A tryptophan sits in a loop beside helices rich in arginines and aromatic rings. This surface belongs to the target, an anti-sigma regulatory factor (Ser/Thr protein kinase) from Actinomadura, possibly just one domain of it. The binder is an antibody Fv. Every structure and outcome here, however plausible, is computed rather than measured.

Target: MYEIHNDERFPHYRKLLLALEQTRPDRAAVLTRHVLAELNLPYEVAQRAEQFAYELLLNAYQHTTGVDLASVGDGPLPRHVRLEVGTVDLPDRTYVRVAVYDQGDPRDFQWSSARRGLTFIRGYAPHYGCEAASPYGKVVWAQI

Starting binder: VH: EVQLQESGPSLVKPSQTLSLTCSVTGDSVTSDDWSWIRKFPGNKLEYMGYIDLGGGTEYHPSLKSRISITRDTSKNQYYLQLNSVTTEDTATYYCASFLLIVWGAGTTVTVSS VL: DIVLTQSPATLSVTPGDSVSLSCRASQSIRYHLHWYQQKSHESPRLLIKYKKTLVSGIPSRFSGSGSGTDFTLSINSVETEDFGMYFCQQDSSDPLTFGGGTKLEIK

Backbone model:
Amino acid sequence: MYEIHNDERFPHYRKLLLALEQTRPDRAAVLTRHVLAELNLPYEVAQRAEQFAYELLLNAYQHTTGVDLASVGDGPLPRHVRLEVGTVDLPDRTYVRVAVYDQGDPRDFQWSSARRGLTFIRGYAPHYGCEAASPYGKVVWAQI
Amino acid sequence: EVQLQESGPSLVKPSQTLSLTCSVTGDSVTSDDWSWIRKFPGNKLEYMGYIDLGGGTEYHPSLKSRISITRDTSKNQYYLQLNSVTTEDTATYYCASFLLIVWGAGTTVTVSS
Amino acid sequence: DIVLTQSPATLSVTPGDSVSLSCRASQSIRYHLHWYQQKSHESPRLLIKYKKTLVSGIPSRFSGSGSGTDFTLSINSVETEDFGMYFCQQDSSDPLTFGGGTKLEIK
């Protein structure tokens, strides 16, 4: 019998807690905090995961639209930006995974070029990455 | 353990180019972002710029016309070059790691005729 | 440029006192605020990252708090090794900037 290996880049969810489309970064962050509060997690982990959701979504929308959502009101959001929050089992422990899918090219993504929000992720997330995502686009993710 | 050490001249004449080296031990120069910061007389700190994982750079706008940050992977070093210096460039210069957690000891550069 | 204004410029205290140092940003920087200590003849040392997170190895008498523009570094029961300069720094937007510093000195 073969064991199924979870790769931190493309893990299977132990539990998918939240899936959002066309949702503003600030609302998505609040919803992330709420779904994680029902788990027995350290407060700091839930707070950091909330911030991951905010920053990854803000980056995805800014890359997709060229518009700073902090300066824009209730205008329409692109349909092809999706947030997922869940738990994943890796060999050392269970992580909270925050992942944002968009239609961008993973080869154009740089962690350092979006340094302000993504710097927070690099500073707190033991695992993070950007990969091609089927059928068209990328996923940018962080796990804590 | 990551350690950083600045080296270069302590005295530079006006209009010359200031060149400093940061030697990195305990990590690869390609594994992180690396920064230059300076402290002026009077304790004012200025973030000068950085070189990222991919070799891209970002500079303080006031310095952009005369600053260059580069690296040499074979020597595990990164460099600051500041052209056309004036007495206002007299400062203690620091190299520092990503998130400014690890700092070099600093090197004081005086620009004087 | 985001201006960080630190106050007071100098704070004189006796060891054992508890103190608060202020950093005010010219616009919201959310949680992108960091605190450094620099003692005489030493390099700056990171104390607090992202408003409130204590860096490993920093004594628990240091703590950070604040809002998007108004931040505080607190030292509970100042010890003799705590005297020196304290700087705040933001990385919310380019260029990255530092505050002017607060000197903590013995009364």

Heavy- and light-chain residues carry the prefixes H: and L:, and target residues carry none. Numbering runs sequentially along each chain. The incumbent is the best design so far, beginning with the starting binder, which has no reliable modelled pose.

## Mutant 1

Problem: Assess whether H:D33E + L:R30L + L:S93E damages predicted binding.

Solution: It does; predicted binding suffers. The mutations lengthen an acid, remove a positive charge and add a negative one. Neither design docks convincingly, so contacts cannot explain the drop. The incumbent stays.

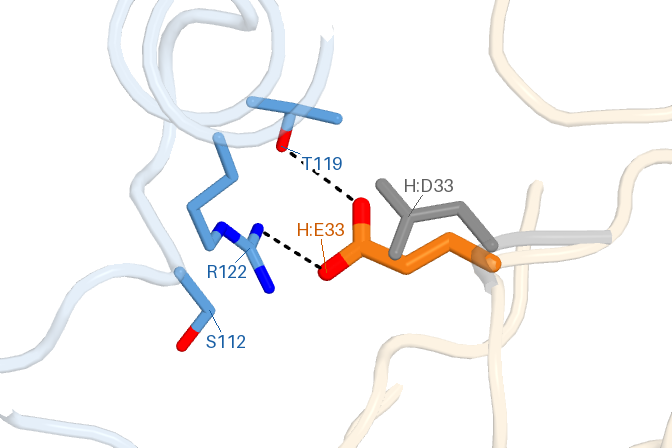
H:D33E near S112, T119 and R122, with the old binder overlaid on the new pose; old side chains are gray, new ones orange and target residues blue. Here and below, any dashes link polar atoms that lie close in one sampled model; only those that persist from model to model count as bonds in the text.

## Mutant 2

Problem: Does L:H32F + L:T53D disrupt modelled association with the target?

Solution: No, predicted association is strongly promoted, and a credible pose appears. In CDR-L1, L:F32 rests against R116 and G117. In CDR-L2, L:D53 touches Y124 and hydrogen-bonds to it. A nonpolar ring plausibly suits the flat surface that glycine leaves on a helix, while a carboxylate suits a tyrosine hydroxyl. The mutations share the credit, and both carry forward.

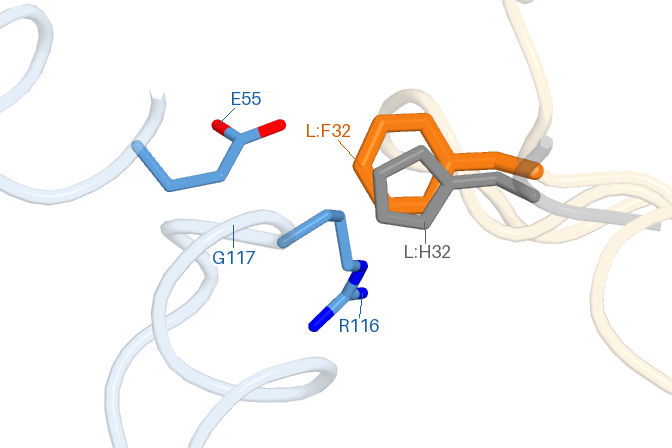
L:H32F beside E55, R116 and G117.

## Mutant 3

Problem: Does the L:F32R + L:S92D mutant lose predicted affinity?

Solution: Yes, much predicted affinity is lost, along with the pose. Arginine replaces the ring lying on R116 and G117, perhaps setting like charges together. L:S92, in CDR-L3, only grazes R116, and an acid there fails to compensate. The incumbent stays.

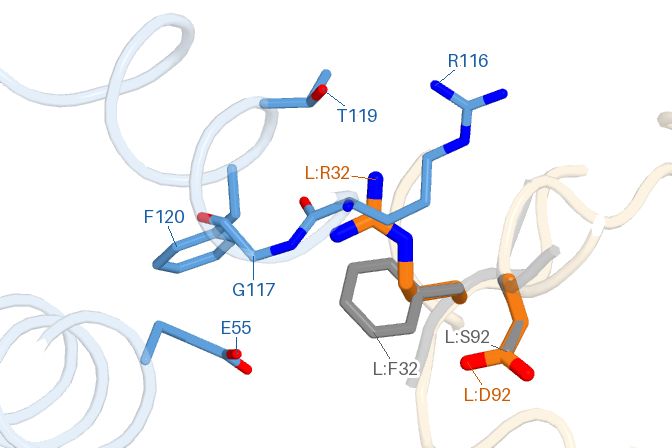
L:F32R + L:S92D overlaid on the earlier pose, near E55, R116, G117 and F120.

## Mutant 4

Problem: Does L:Y31K + L:D94Y outperform the incumbent in predicted binding?

Solution: No, it underperforms badly and has no dependable pose. The incumbent's L:Y31 hydrogen-bonds to Q51 and E55 and packs against Q51 and F120. Lysine could pair with E55 but lacks the ring. The salt bridge from L:D94 to R116 also goes, so the blame cannot be divided.

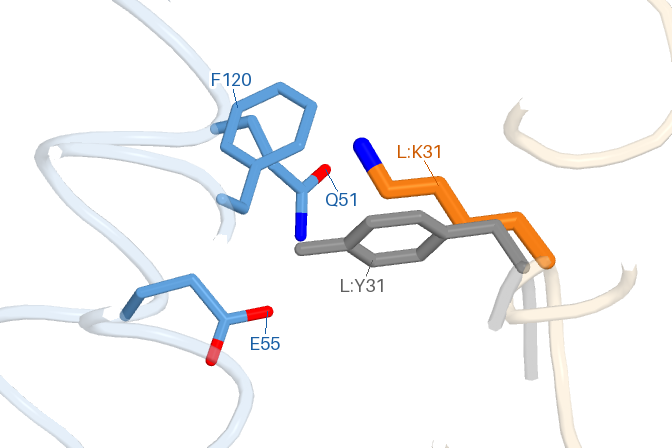
L:Y31K overlaid on the earlier pose, near Q51, E55 and F120.

## Mutant 5

Problem: Assess whether H:Y50D + H:F98S harms predicted binding.

Solution: It does; predicted binding weakens, though a pose survives. H:F98, in CDR-H3, covers T119 and R122, whereas serine makes no lasting contact, probably because it is too small. H:Y50 brushes S113, A114 and R116; aspartate brushes only S113. L:L96 gains packing on R116, but L:D91 loses its backbone hydrogen bond with that residue. Neither mutation is kept.

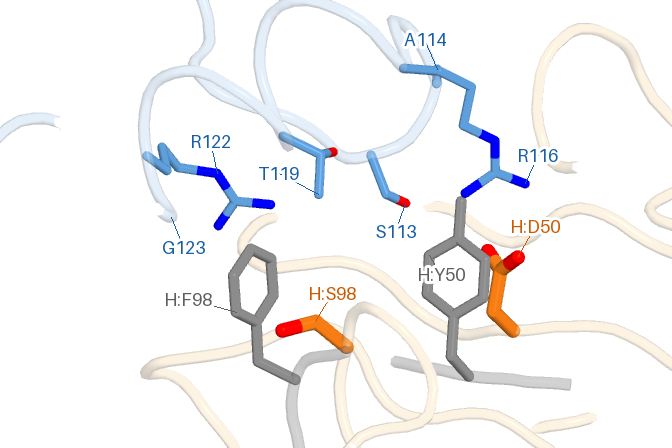
H:Y50D + H:F98S near S113, A114, R116, T119 and R122.

## Mutant 6

Problem: Does H:D33S + H:L99Y + L:S93T disrupt predicted association?

Solution: Yes, modelled association is severely disrupted, leaving no reliable pose. Serine cannot reproduce the salt bridge between H:D33, in CDR-H1, and R122. H:L99 and L:S93 only skim T119 and R116 respectively, so their bulkier replacements might also crowd the interface. The incumbent stays.

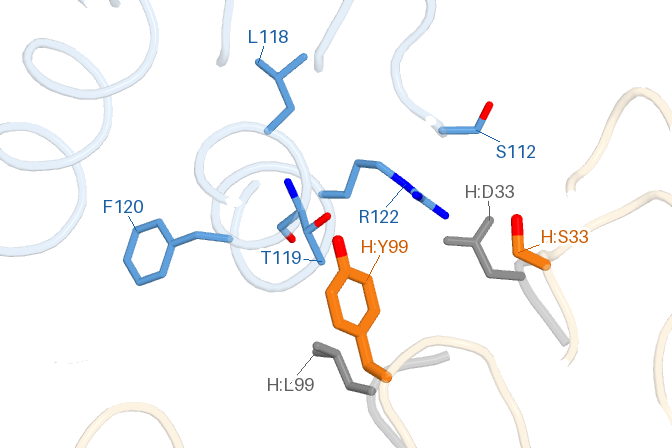
H:L99Y + H:D33S overlaid on the earlier pose, near T119, F120 and R122.

## Mutant 7

Problem: Does H:Y50F + L:Y31F + L:D94K + L:L96Y cost predicted affinity?

Solution: Yes, predicted affinity falls sharply and the pose becomes uncertain. L:F31 keeps the ring but lacks the hydroxyl suited to Q51 and E55. L:K94 puts a positive charge where an acid paired with R116. H:Y50 and L:L96 have only glancing contacts in the incumbent. No single cause can be isolated, and nothing is kept.

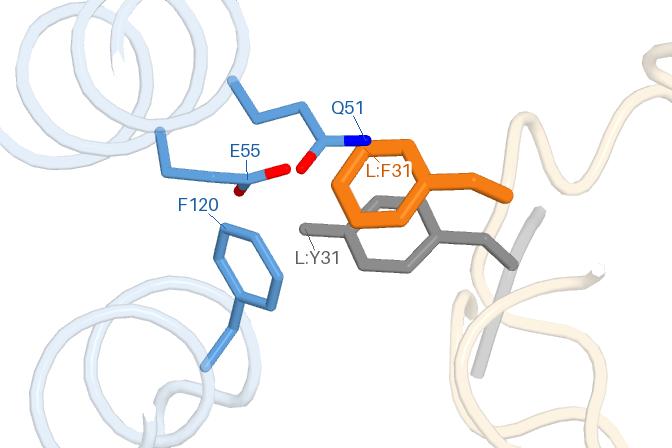
L:Y31F beside Q51, E55 and F120.

## Mutant 8

Problem: Is H:D52T + L:Y31E + L:S92F predicted to outbind the incumbent?

Solution: No, it falls far short, with no trustworthy pose. Glutamate at L:31 gives up the ring against F120 and may repel E55. The mutant also alters H:D52, which packs on S112, and adds bulk near R116. Every replacement of L:Y31 so far accompanies a large loss, suggesting that ring and hydroxyl both matter.

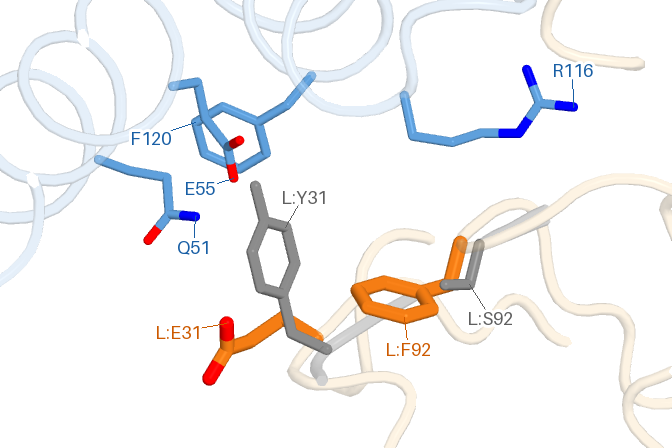
L:Y31E + L:S92F near Q51, E55, R116 and F120.

## Mutant 9

Problem: Assess whether H:D32T + L:Y50R damages modelled binding.

Solution: It does; predicted binding suffers heavily, and no firm pose remains. H:D32 forms a salt bridge with R122, while L:Y50 nestles against F120 and Y124. Threonine drops the charge, and arginine may fit that aromatic patch poorly. The incumbent stays.

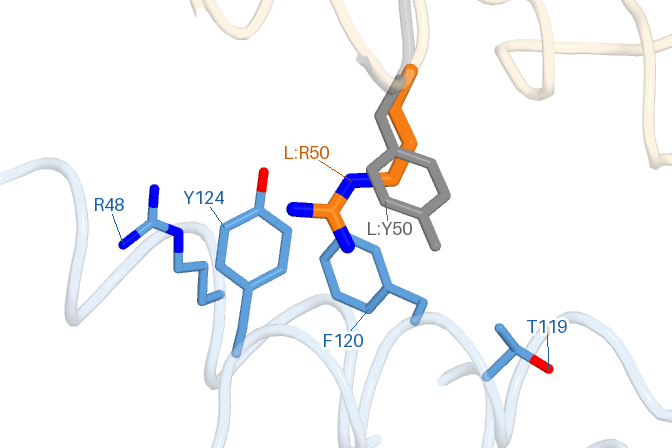
L:Y50R overlaid on the earlier pose, near R48, F120 and Y124.

## Mutant 10

Problem: Does H:D32N + H:L100M + L:D94F disrupt predicted association?

Solution: No, predicted association is promoted, even though the salt bridges from H:D32 to R122 and L:D94 to R116 vanish. L:F94 packs on R116 instead, as rings often do against arginine. H:N32 has no stable target contact, nor does either residue at H:100.

Elsewhere, H:Y50 gains a hydrogen bond to the A114 backbone, H:F98 reaches G123 and L:R30 meets Y54, suggesting a subtly resettled interface. These acids appear dispensable, which points toward L:Y31K in mutant 4 and L:Y50R in mutant 9 as the likelier culprits. All three mutations carry forward.

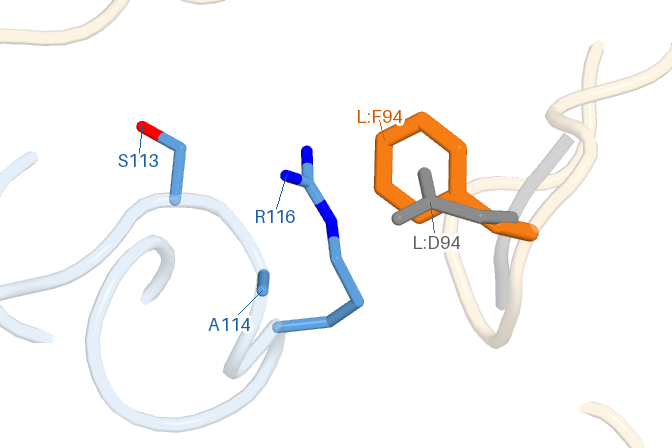
L:D94F beside S113, A114 and R116.

## Mutant 11

Problem: Does the H:F98E + L:Y50T + L:D53M + L:F94D mutant lose predicted affinity?

Solution: Yes, the predicted loss is large, and docking becomes unreliable. The mutations strip away the rings lying on T119, R122 and G123 (H:F98), on F120 and Y124 (L:Y50), and on R116 (L:F94). Methionine also cannot replace L:D53's hydrogen bond to Y124 or its present salt bridge with R48. The incumbent stays.

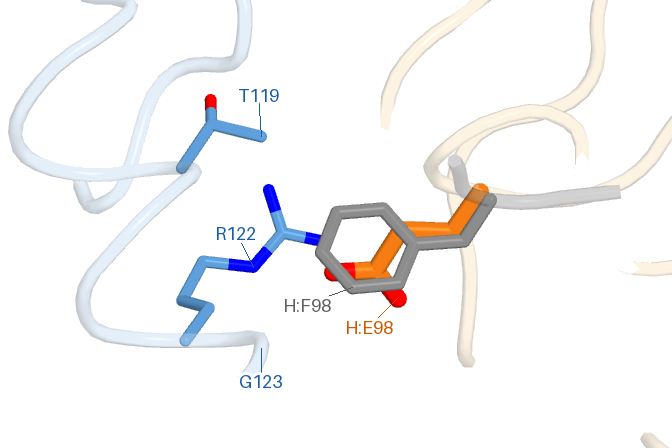
H:F98E overlaid on the earlier pose, near T119, R122 and G123.

## Mutant 12

Problem: Does H:G54N + H:G56N + L:V55L + L:S92L outperform the incumbent in modelled binding?

Solution: Yes, it is predicted to outperform. The CDR-H2 glycines make no consistent target contact, but H:N54 packs on Q110 and H:N56 hydrogen-bonds to it. Amides pair readily with glutamine, so extending the interface to this loop is a plausible explanation, though not an isolated one. L:55 stays out of steady contact, and L:92 still just grazes R116. All four mutations carry forward.

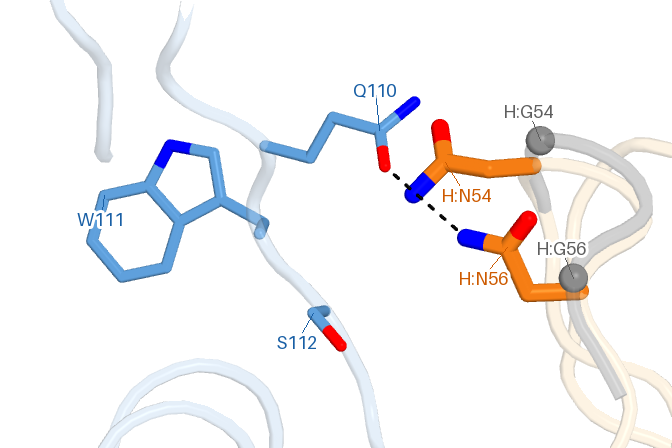
H:G54N + H:G56N near Q110, W111 and S112.

## Mutant 13

Problem: Assess whether H:D33G + H:L53A + L:L92I impairs predicted binding.

Solution: It does; predicted binding drops steeply, with no convincing pose. H:D33 hydrogen-bonds to S113 and pairs with R122, while H:L53 leans on that same arginine. Shrinking both probably leaves R122 poorly supported. The change at L:92 affects only a marginal contact with R116. Nothing is kept.

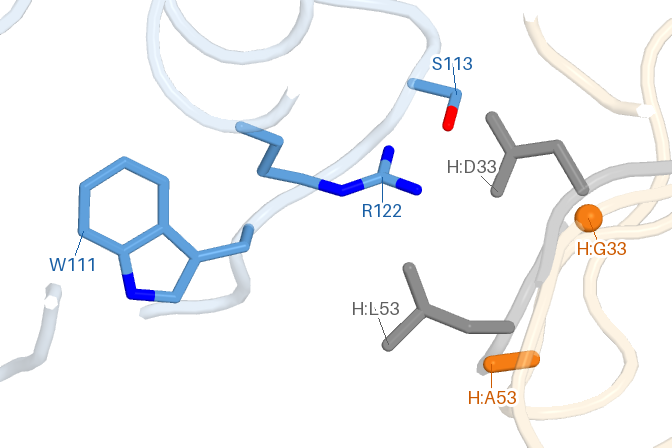
H:L53A + H:D33G overlaid on the earlier pose, near W111, S113 and R122.

## Mutant 14

Problem: Does H:D33Q + L:Y50M + L:D53M + L:S93D disrupt modelled association?

Solution: Yes, predicted association is greatly disrupted and the pose is lost. Glutamine lacks H:D33's charge for R122. The methionines replace the ring against F120 and Y124 and the acid engaging R48 and Y124. An added acid at L:93, on the fringe of R116, brings no rescue. The incumbent stays.

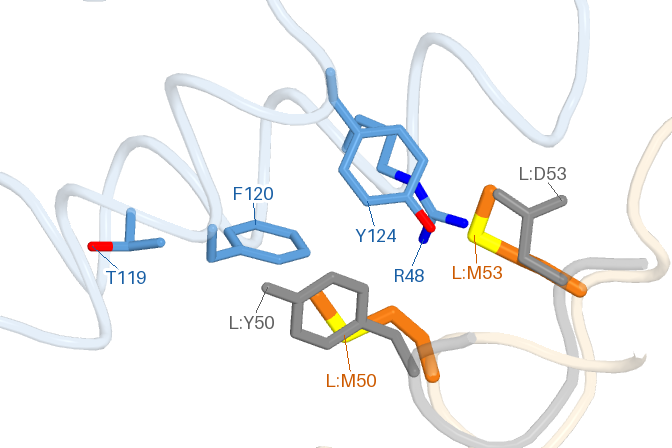
L:Y50M + L:D53M overlaid on the earlier pose, near R48, F120 and Y124.

## What the target wants

The best design is mutant 12, with a confidently modelled interface and far better predicted binding than the start. It carries H:D32N + H:G54N + H:G56N + H:L100M + L:H32F + L:T53D + L:V55L + L:S92L + L:D94F.

Final binder: VH: EVQLQESGPSLVKPSQTLSLTCSVTGDSVTSNDWSWIRKFPGNKLEYMGYIDLNGNTEYHPSLKSRISITRDTSKNQYYLQLNSVTTEDTATYYCASFLMIVWGAGTTVTVSS VL: DIVLTQSPATLSVTPGDSVSLSCRASQSIRYFLHWYQQKSHESPRLLIKYKKDLLSGIPSRFSGSGSGTDFTLSINSVETEDFGMYFCQQDLSFPLTFGGGTKLEIK

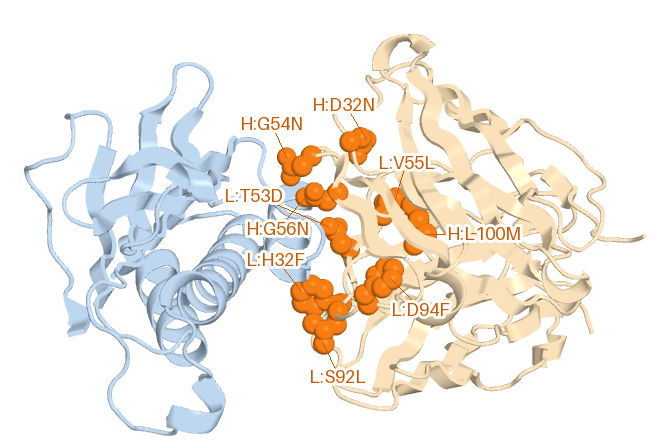
The final complex, with the target pale blue, the binder pale orange and side chains that differ from the start as orange spheres.

The predictions favor aromatic rings along the helix from R116 to Y124: L:F32 against R116, G117 and F120, L:Y50 against F120 and Y124, and H:F98 against T119, R122 and G123. Tyrosine at L:31 adds packing on Q51 and F120 and a hydrogen bond to E55.

They also favor matched charges around those rings: H:D33 with R122, L:D53 with R48, L:D91 with R116 and L:R30 with E55. H:L53 and L:K49 add packing on R122 and Y124 respectively. The target's loop suits polar CDR-H2 side chains, with H:Y50 and H:D52 hydrogen-bonding to its backbone and asparagines at H:54 and H:56 meeting Q110.

Since mutations always come in groups, individual preferences remain inferences. Not every salt bridge appears necessary, as H:32 and L:94 show. The predictions do argue against replacing L:Y31, removing the acids at H:33 and L:53, or trading the central rings for small, charged or flexible side chains.